Target, a DUF192 domain-containing protein: MKQGRFILYHNNHCLWNDVLVMESFPQRLLGMLHQSGIPRQRAYWFPRCSAIHSWGMRFAIDVVGLNKQQQIVAVHRNIQPGRVIHIPAAASVIECEAGYPLPLESWQGFNLQFIQKEVTYG

Starting minibinder: LAALFEKNEEEEDEEDDEEVIFDSKKNPRKMRRFLKRMKKKANPETAAVLQILITMAEAIIAAQ

The predicted pose of the binder on its target:
């Protein structure tokens, strides 16, 4: 499973330092089942995704939609459990715990860059 | 929590569709209709999850 961080491309400001890339069905199914929340530096990034659900969640989330150029095209805050969200303009979706403290909405149109964490084998 | 729709690299995303948020308590019939539409395009693993959600939406509708 890929892991890394998301930054704003133009100034290298880090949005989340602990991003998990949710590419496979087991990762998508199991990602948050055991969580009572998401740590503030943790986000889940779903490539090739324009719709999500929040059934089975025990906490609210903030949702960010990215287009093919990884520009922010949608921000939805405080999504409660038991919802389905479709963002037609999104090519991928980022989810984090509700109440993200920085002004995501003012960054619509900005490019995010994913920086993959180096994997070291001993 | 799972992604419900995987975009295919060959599909253009020139859709004019509006963003929508479905709430299982407020609009379960519209949610079910959307989930069925997504299931038609989904890979088998995603389709199984979507079917579970469709069944839940149907149960909510029946209880109303």
């Amino acid at each position: 499973m890929k892991q890394g961080r998301f930054i704003l491309y133009h100034n290298n400001h880090c949005l989340w330092n602990d991003v998990l890339v949710m590419e496979s069905f087991p990762q998508r199914l199991l990602g948050m089942l055991h969580q009572s929340g998401i740590p503030r530096q943790r986000a889940y990034w779903f490539p090739r995704c324009s719709a999500i659900h929040s059934w089975g969640m025990r906490f609210a989330i903030d949702v960010v939609g990215l287009n093919k150029q990884q520009q922010i095209v949608a921000v939805h805050r405080n999504i409660q459990p038991g919802r389905v969200i479709h963002i037609p303009a999104a090519a991928s979706v980022i989810e984090c715990e509700a109440g993200y403290p920085l002004p995501l909405e003012s960054w619509q149109g900005f490019n995010l860059q994913f920086i993959q964490k180096e994997v070291t084998y001993g | 929590l799972a992604a419900l729709f995987e975009k295919n690299e060959e599909e253009e995303d020139e859709e004019d569709d509006e963003e929508v948020i479905f709430d299982s308590k407020k609009n379960p019939r519209k949610m079910r209709r959307f989930l069925k539409r997504m299931k038609k395009k989904a890979n088998p693993e995603t389709a199984a999850v979507l079917q579970i959600l469709i069944t839940m939406a149907e149960a909510i509708i029946a209880a109303q």

All structures and all effects of sequence changes described here are computed predictions, not measurements.

## Candidate 1

With F34->Y + L35->R, the modelled interface deteriorates sharply. In the starting binder, both first-helix residues rest against target V84, and F34 also meets target A51 and H86. The variant cannot be placed reliably, so its contacts are unknown. A hydroxyl and a charge may be hard to bury in this largely nonpolar patch.

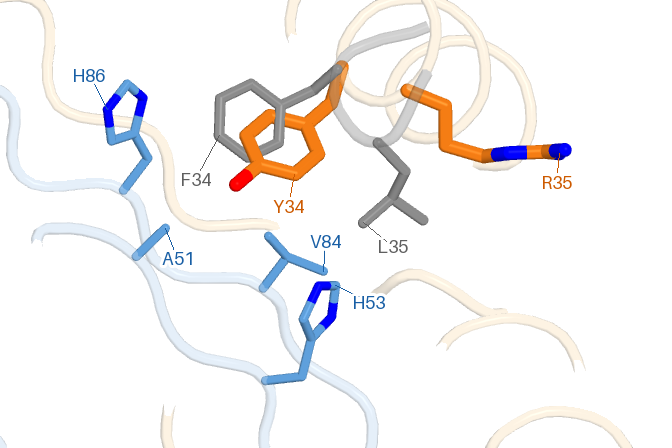
F34->Y + L35->R near target A51, H53, V84 and H86, with old side chains gray, new ones orange and target residues blue. Each close-up shows one of several predicted models, with close polar atoms joined by dashes; some don't hold up in repeat predictions, and the text doesn't count them.

## Candidate 2

L4->V + E19->L + D23->G is predicted to diminish binding greatly, and yields no dependable pose. The swaps shorten binder L4, which lies against target A51, I52, H53 and V84. They also remove the carboxylates that hydrogen-bond to target H76 and pair with target R83. Any of these losses could matter.

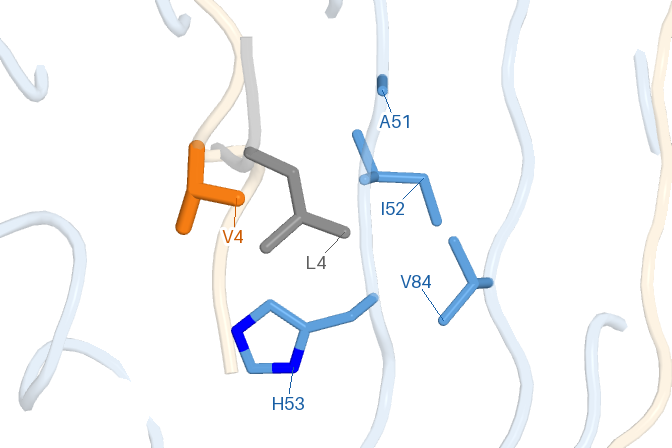
L4->V beside target A51, I52, H53 and V84.

## Candidate 3

K7->F + E18->V + M31->L leaves the modelled interface about as good as before. Binder position 7 trades target S50 and P88 for A51, while position 18 stays peripheral. Binder L31 keeps methionine's contacts with target W55 and V84, though not R83, so the nonpolar packing there largely survives.

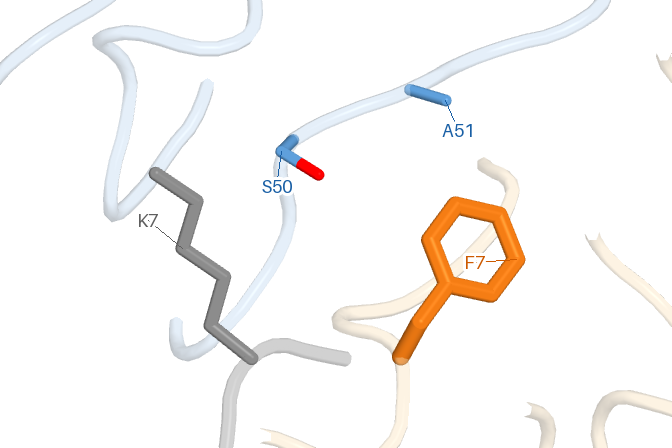
K7->F near target S50 and A51, with the old binder laid onto the new pose.

## Candidate 4

Predicted binding holds steady with D13->H. Neither residue at this binder loop position makes lasting contact with the target, which probably explains the indifference.

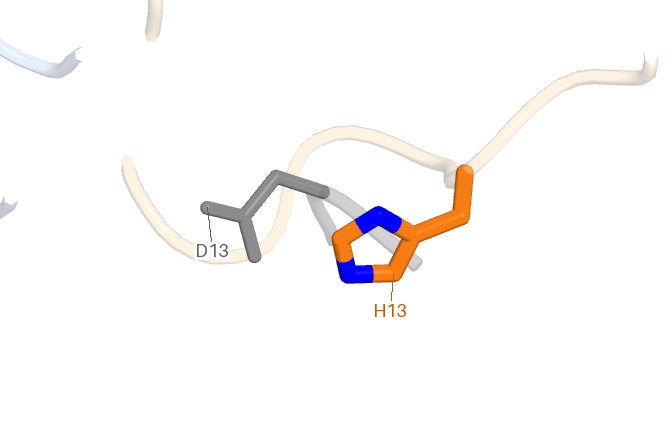
D13->H, with the old binder laid onto the new pose and no target residue close enough to draw.

## Candidate 5

E6->Q + E45->R makes little difference to predicted binding. Binder Q6 settles against target R48, which the glutamate only grazes. Binder position 45 touches target F25 with either charge, suggesting that this contact relies on the side chain's hydrocarbon stem.

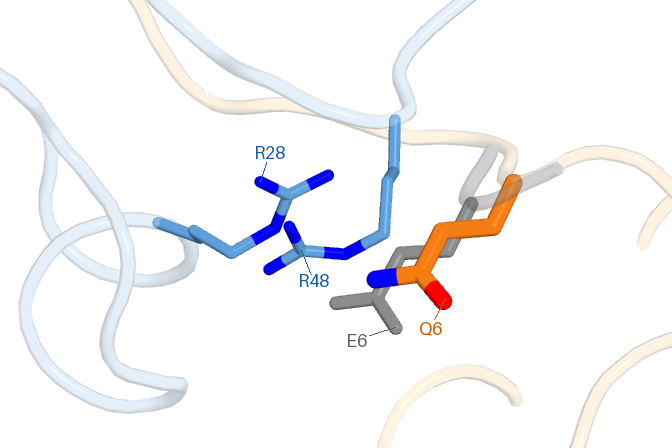
E6->Q beside target R28 and R48.

## Candidate 6

The modelled interface neither improves nor deteriorates appreciably with L1->W. At the tip of the binder's first strand, leucine touches target H53, whereas tryptophan also reaches target M32, F46, S54, M57, I61 and E95. Binder K7 and I60 lose their packing against target S50 and W55, respectively, perhaps cancelling the gain. The starting sequence remains the best design so far.

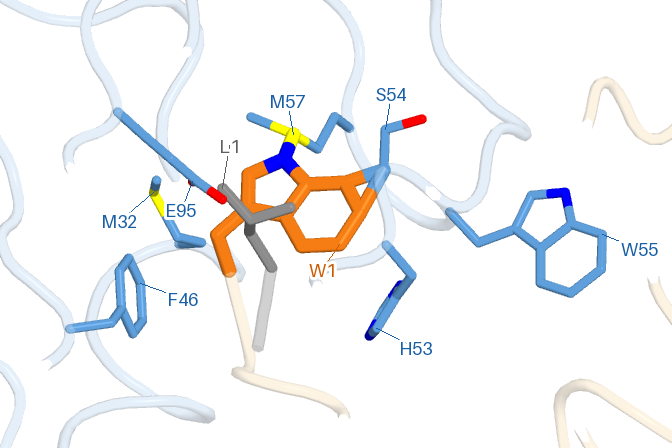
L1->W among target M32, F46, H53, M57 and E95.

## Candidate 7

L1->G + K7->P + T46->F is predicted to boost binding greatly. Binder G1 gives up packing against target H53, but its backbone hydrogen-bonds to target M32 and E95. Binder P7 lies along target R48, C49 and S50, and its ring may stiffen the loop after the first strand. On the second helix, binder F46 meets target R28, where threonine only brushes target F25.

This candidate alone cannot divide the credit. All three swaps carry forward in the new best design so far.

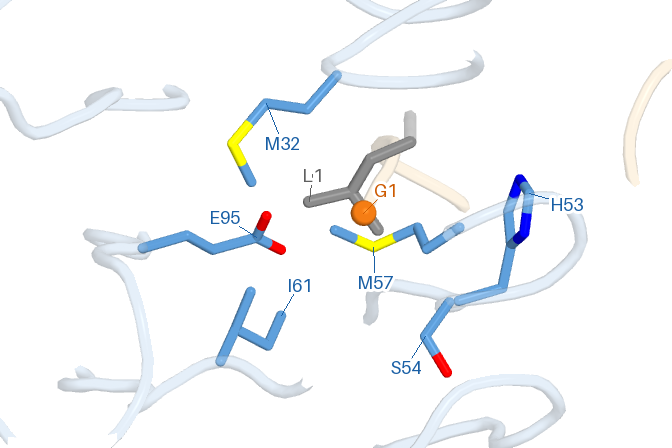
L1->G near target M32, H53 and E95.

## Candidate 8

E19->Y + D23->E + E45->D makes the modelled interface deteriorate severely, leaving no trustworthy pose. The original binder residues contact target H76, R83 and F25, respectively. Tyrosine replaces a hydrogen-bonding carboxylate with a bulky ring, while the other swaps keep the charge but alter its reach. Which change does the harm is unresolved.

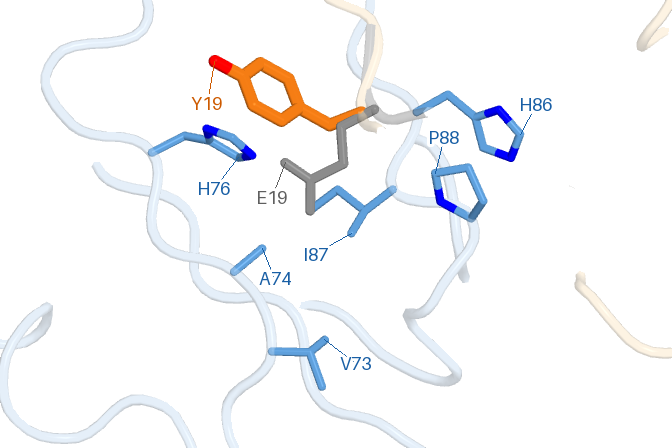
E19->Y near target H76, I87 and P88.

## Candidate 9

On its own, P7->V is predicted to diminish binding. Valine keeps the contacts with target R48, C49 and S50 and even adds a backbone hydrogen bond to R48. The contacts therefore do not explain the result, though proline's restraint on the loop might.

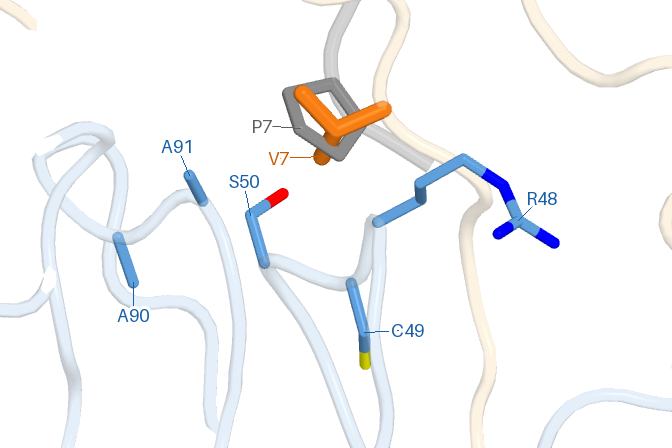
P7->V beside target R48, C49 and S50.

## Candidate 10

E10->D leaves predicted binding essentially unchanged. The swap preserves the charge at a binder loop position that has no persistent target contact before or after.

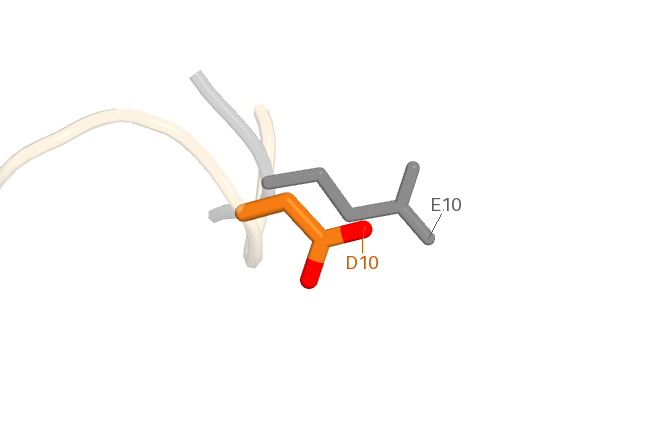
E10->D, with no target residue near enough to draw.

## Candidate 11

The modelled interface deteriorates sharply with G1->R. Arginine forms a salt bridge with target E95 and touches target M32, H53, S54 and M57, but glycine's backbone hydrogen bonds disappear, and binder P7 loses target S50. Close seating of the backbone seems to be worth more here than added side-chain contacts.

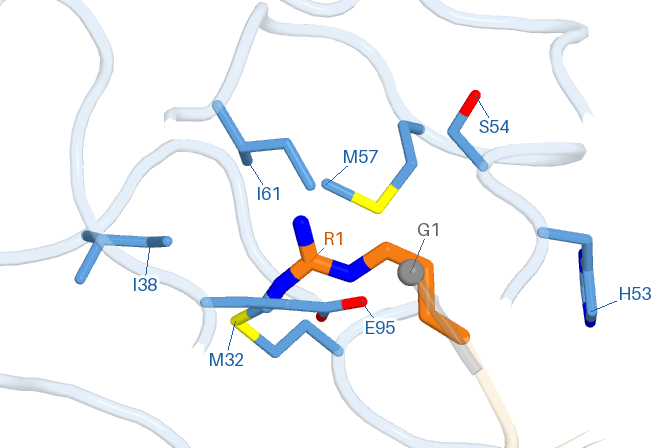
G1->R among target M32, H53, S54, M57 and E95.

## Candidate 12

E9->T + I21->R + E45->V is expected to diminish binding substantially. Binder T9 cannot keep glutamate's salt bridge to target K68. Binder R21 retains target H76 and I85 and adds I79, bringing a charge against nonpolar side chains, while binder V45 still touches target F25. The salt bridge from binder E6 to target R48 also goes, so lost charge pairing may contribute.

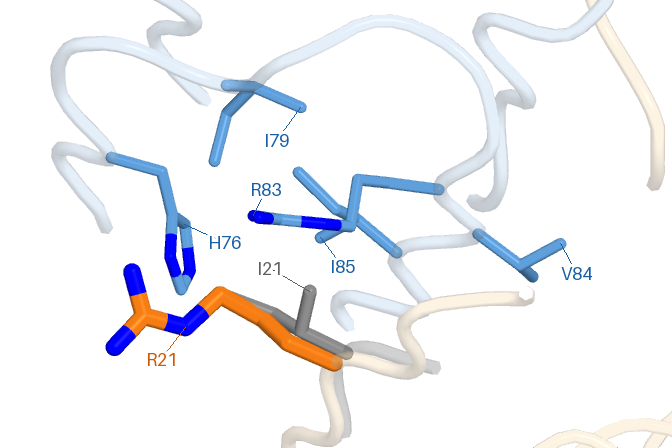
I21->R beside target H76, I79 and I85.

## Candidate 13

With G1->L + D17->G + V20->I, the modelled interface deteriorates greatly. Binder L1 returns to target H53, abandoning the hydrogen bonds to target M32 and E95. Binder position 17 has little contact to lose, and position 20 keeps its backbone bond to target H86. Losing G1 is the likeliest cause, given candidate 11, but is not isolated here.

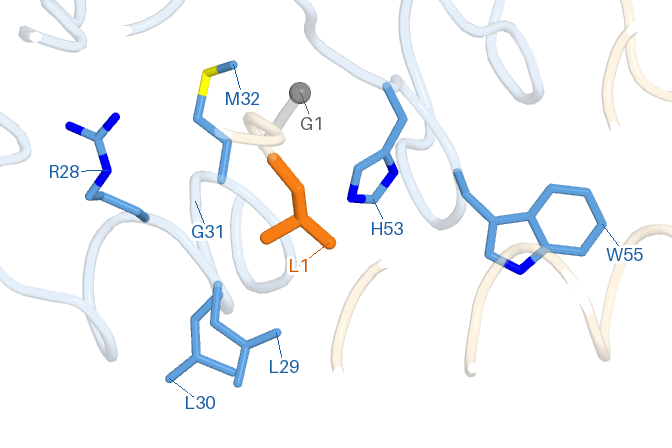
G1->L near target R28, M32, H53 and W55.

## Candidate 14

The modelled interface improves with D16->L. Aspartate in this binder loop only skims target H86 and P88, whereas leucine packs against H86. A nonpolar side chain plausibly covers the histidine ring better, outweighing a lost contact between binder F34 and target V84. L16 joins the best design so far.

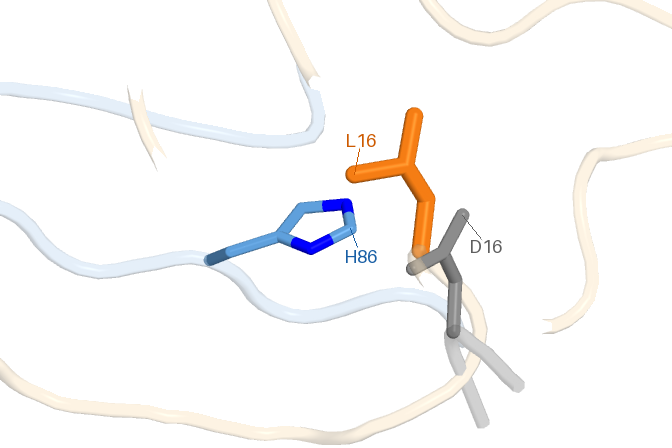
D16->L beside target H86.

## Candidate 15

M31->Q + L35->F is predicted to diminish binding steeply. Binder M31 nestles against target W55, R83 and V84, but the more polar glutamine holds none of these contacts. Binder F35 still reaches target V84, although its bulk may shift the helices, and binder L53 loses target H53. Either swap could be responsible.

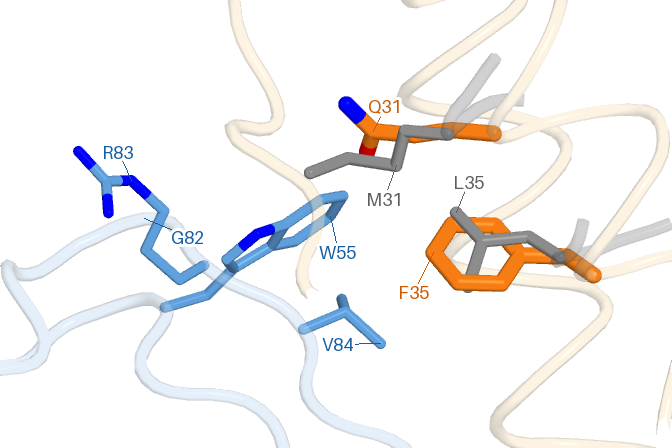
M31->Q + L35->F near target W55, G82, R83 and V84.

## Candidate 16

P7->E causes the modelled interface to deteriorate. Glutamate gives up proline's packing along target R48, C49 and S50 and forms no lasting pair with the arginine. Farther away, binder F46 loses target F25 and R28, suggesting that proline helps position more than its own loop.

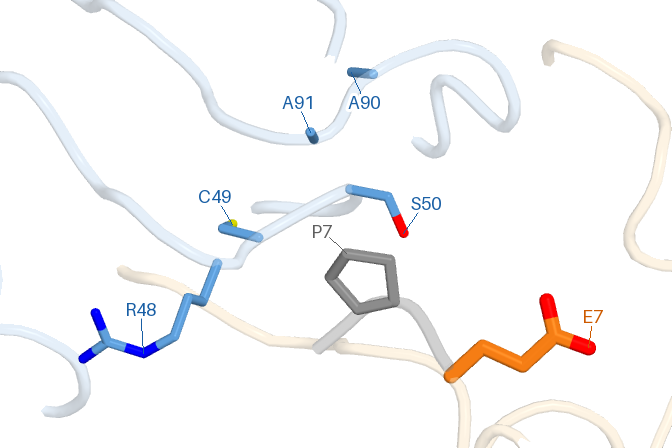
P7->E near target R48, C49 and S50.

## Candidate 17

Together, D17->R + M56->K are predicted to boost binding. Binder position 17 still only grazes target P88, and binder K56 lies against target W55 as methionine does. Elsewhere, binder F46 gains target L29 and binder E6 loses its packing against target R48. Lysine could form a cation–π interaction with the tryptophan, but the contacts do not settle which swap helps. Both enter the best design so far.

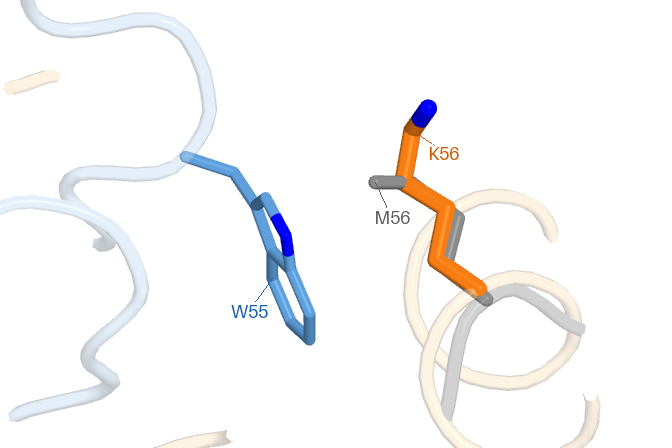
M56->K beside target W55.

## Candidate 18

The modelled interface deteriorates drastically with P7->D + L35->W + F46->V, and no reliable pose emerges. The swaps remove the binder's loop proline, put a large ring next to target V84, and shrink the side chain that spans target F25, R28 and L29. Each is a plausible liability.

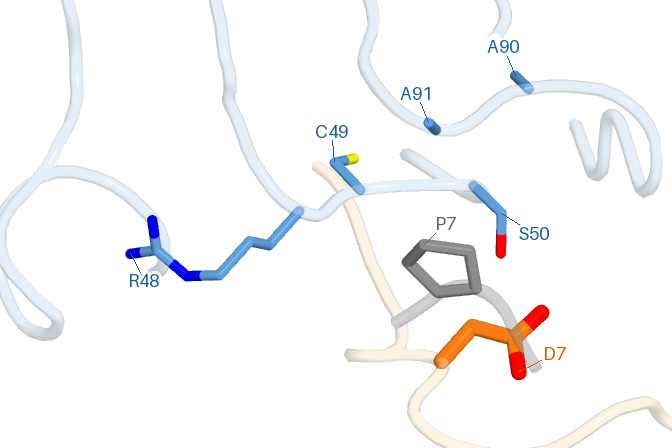
P7->D near target R48, C49, S50 and A91, with the variant laid onto the earlier design's pose.

## The best design overall

Candidate 17 is the overall best, with far better predicted binding than the start. It carries L1->G + K7->P + D16->L + D17->R + T46->F + M56->K.

Final sequence: GAALFEPNEEEEDEELREEVIFDSKKNPRKMRRFLKRMKKKANPEFAAVLQILITKAEAIIAAQ

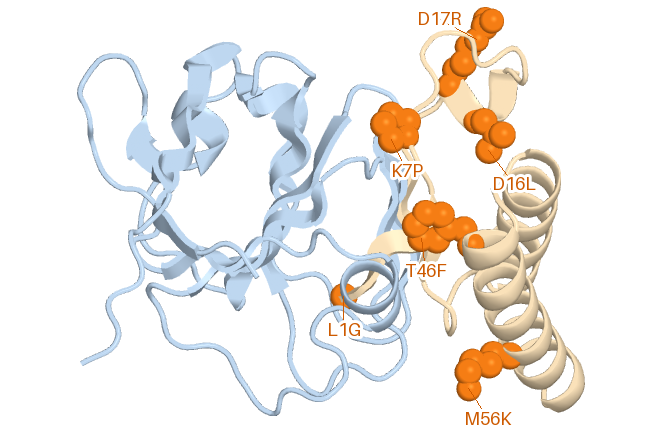
The final complex, with the target pale blue, the binder pale orange and side chains that differ from the start as orange spheres.

## What this target wants

The predictions favor a binder anchored by backbone hydrogen bonds from two strands. Binder residues 1 to 5 pair with target S50, A51 and H53 and reach R28, M32 and E95, while binder V20, F22 and the adjoining S24 pair with target H86, V84 and G82. Among the residues tried, glycine is preferred at binder position 1, apparently to let the backbone approach, and proline at 7, probably to shape the loop.

Around these strands, the favored design places nonpolar side chains: binder L4 and L35 against target V84, leucine at 16 near target H86, M31 against target W55, and an aromatic ring at 46 across target F25, R28 and L29. Acidic binder residues 9, 19 and 23 meet target K68, H76 and R83. Binder K56, against target W55, and R17 are supported only as a pair.

The predictions argue against replacing binder G1 or P7, even when the substitute adds contacts. More tentatively, since these swaps come in groups, they discourage polar or bulkier residues at binder positions 31, 34 and 35, and changes to the acids at 9, 19 and 23.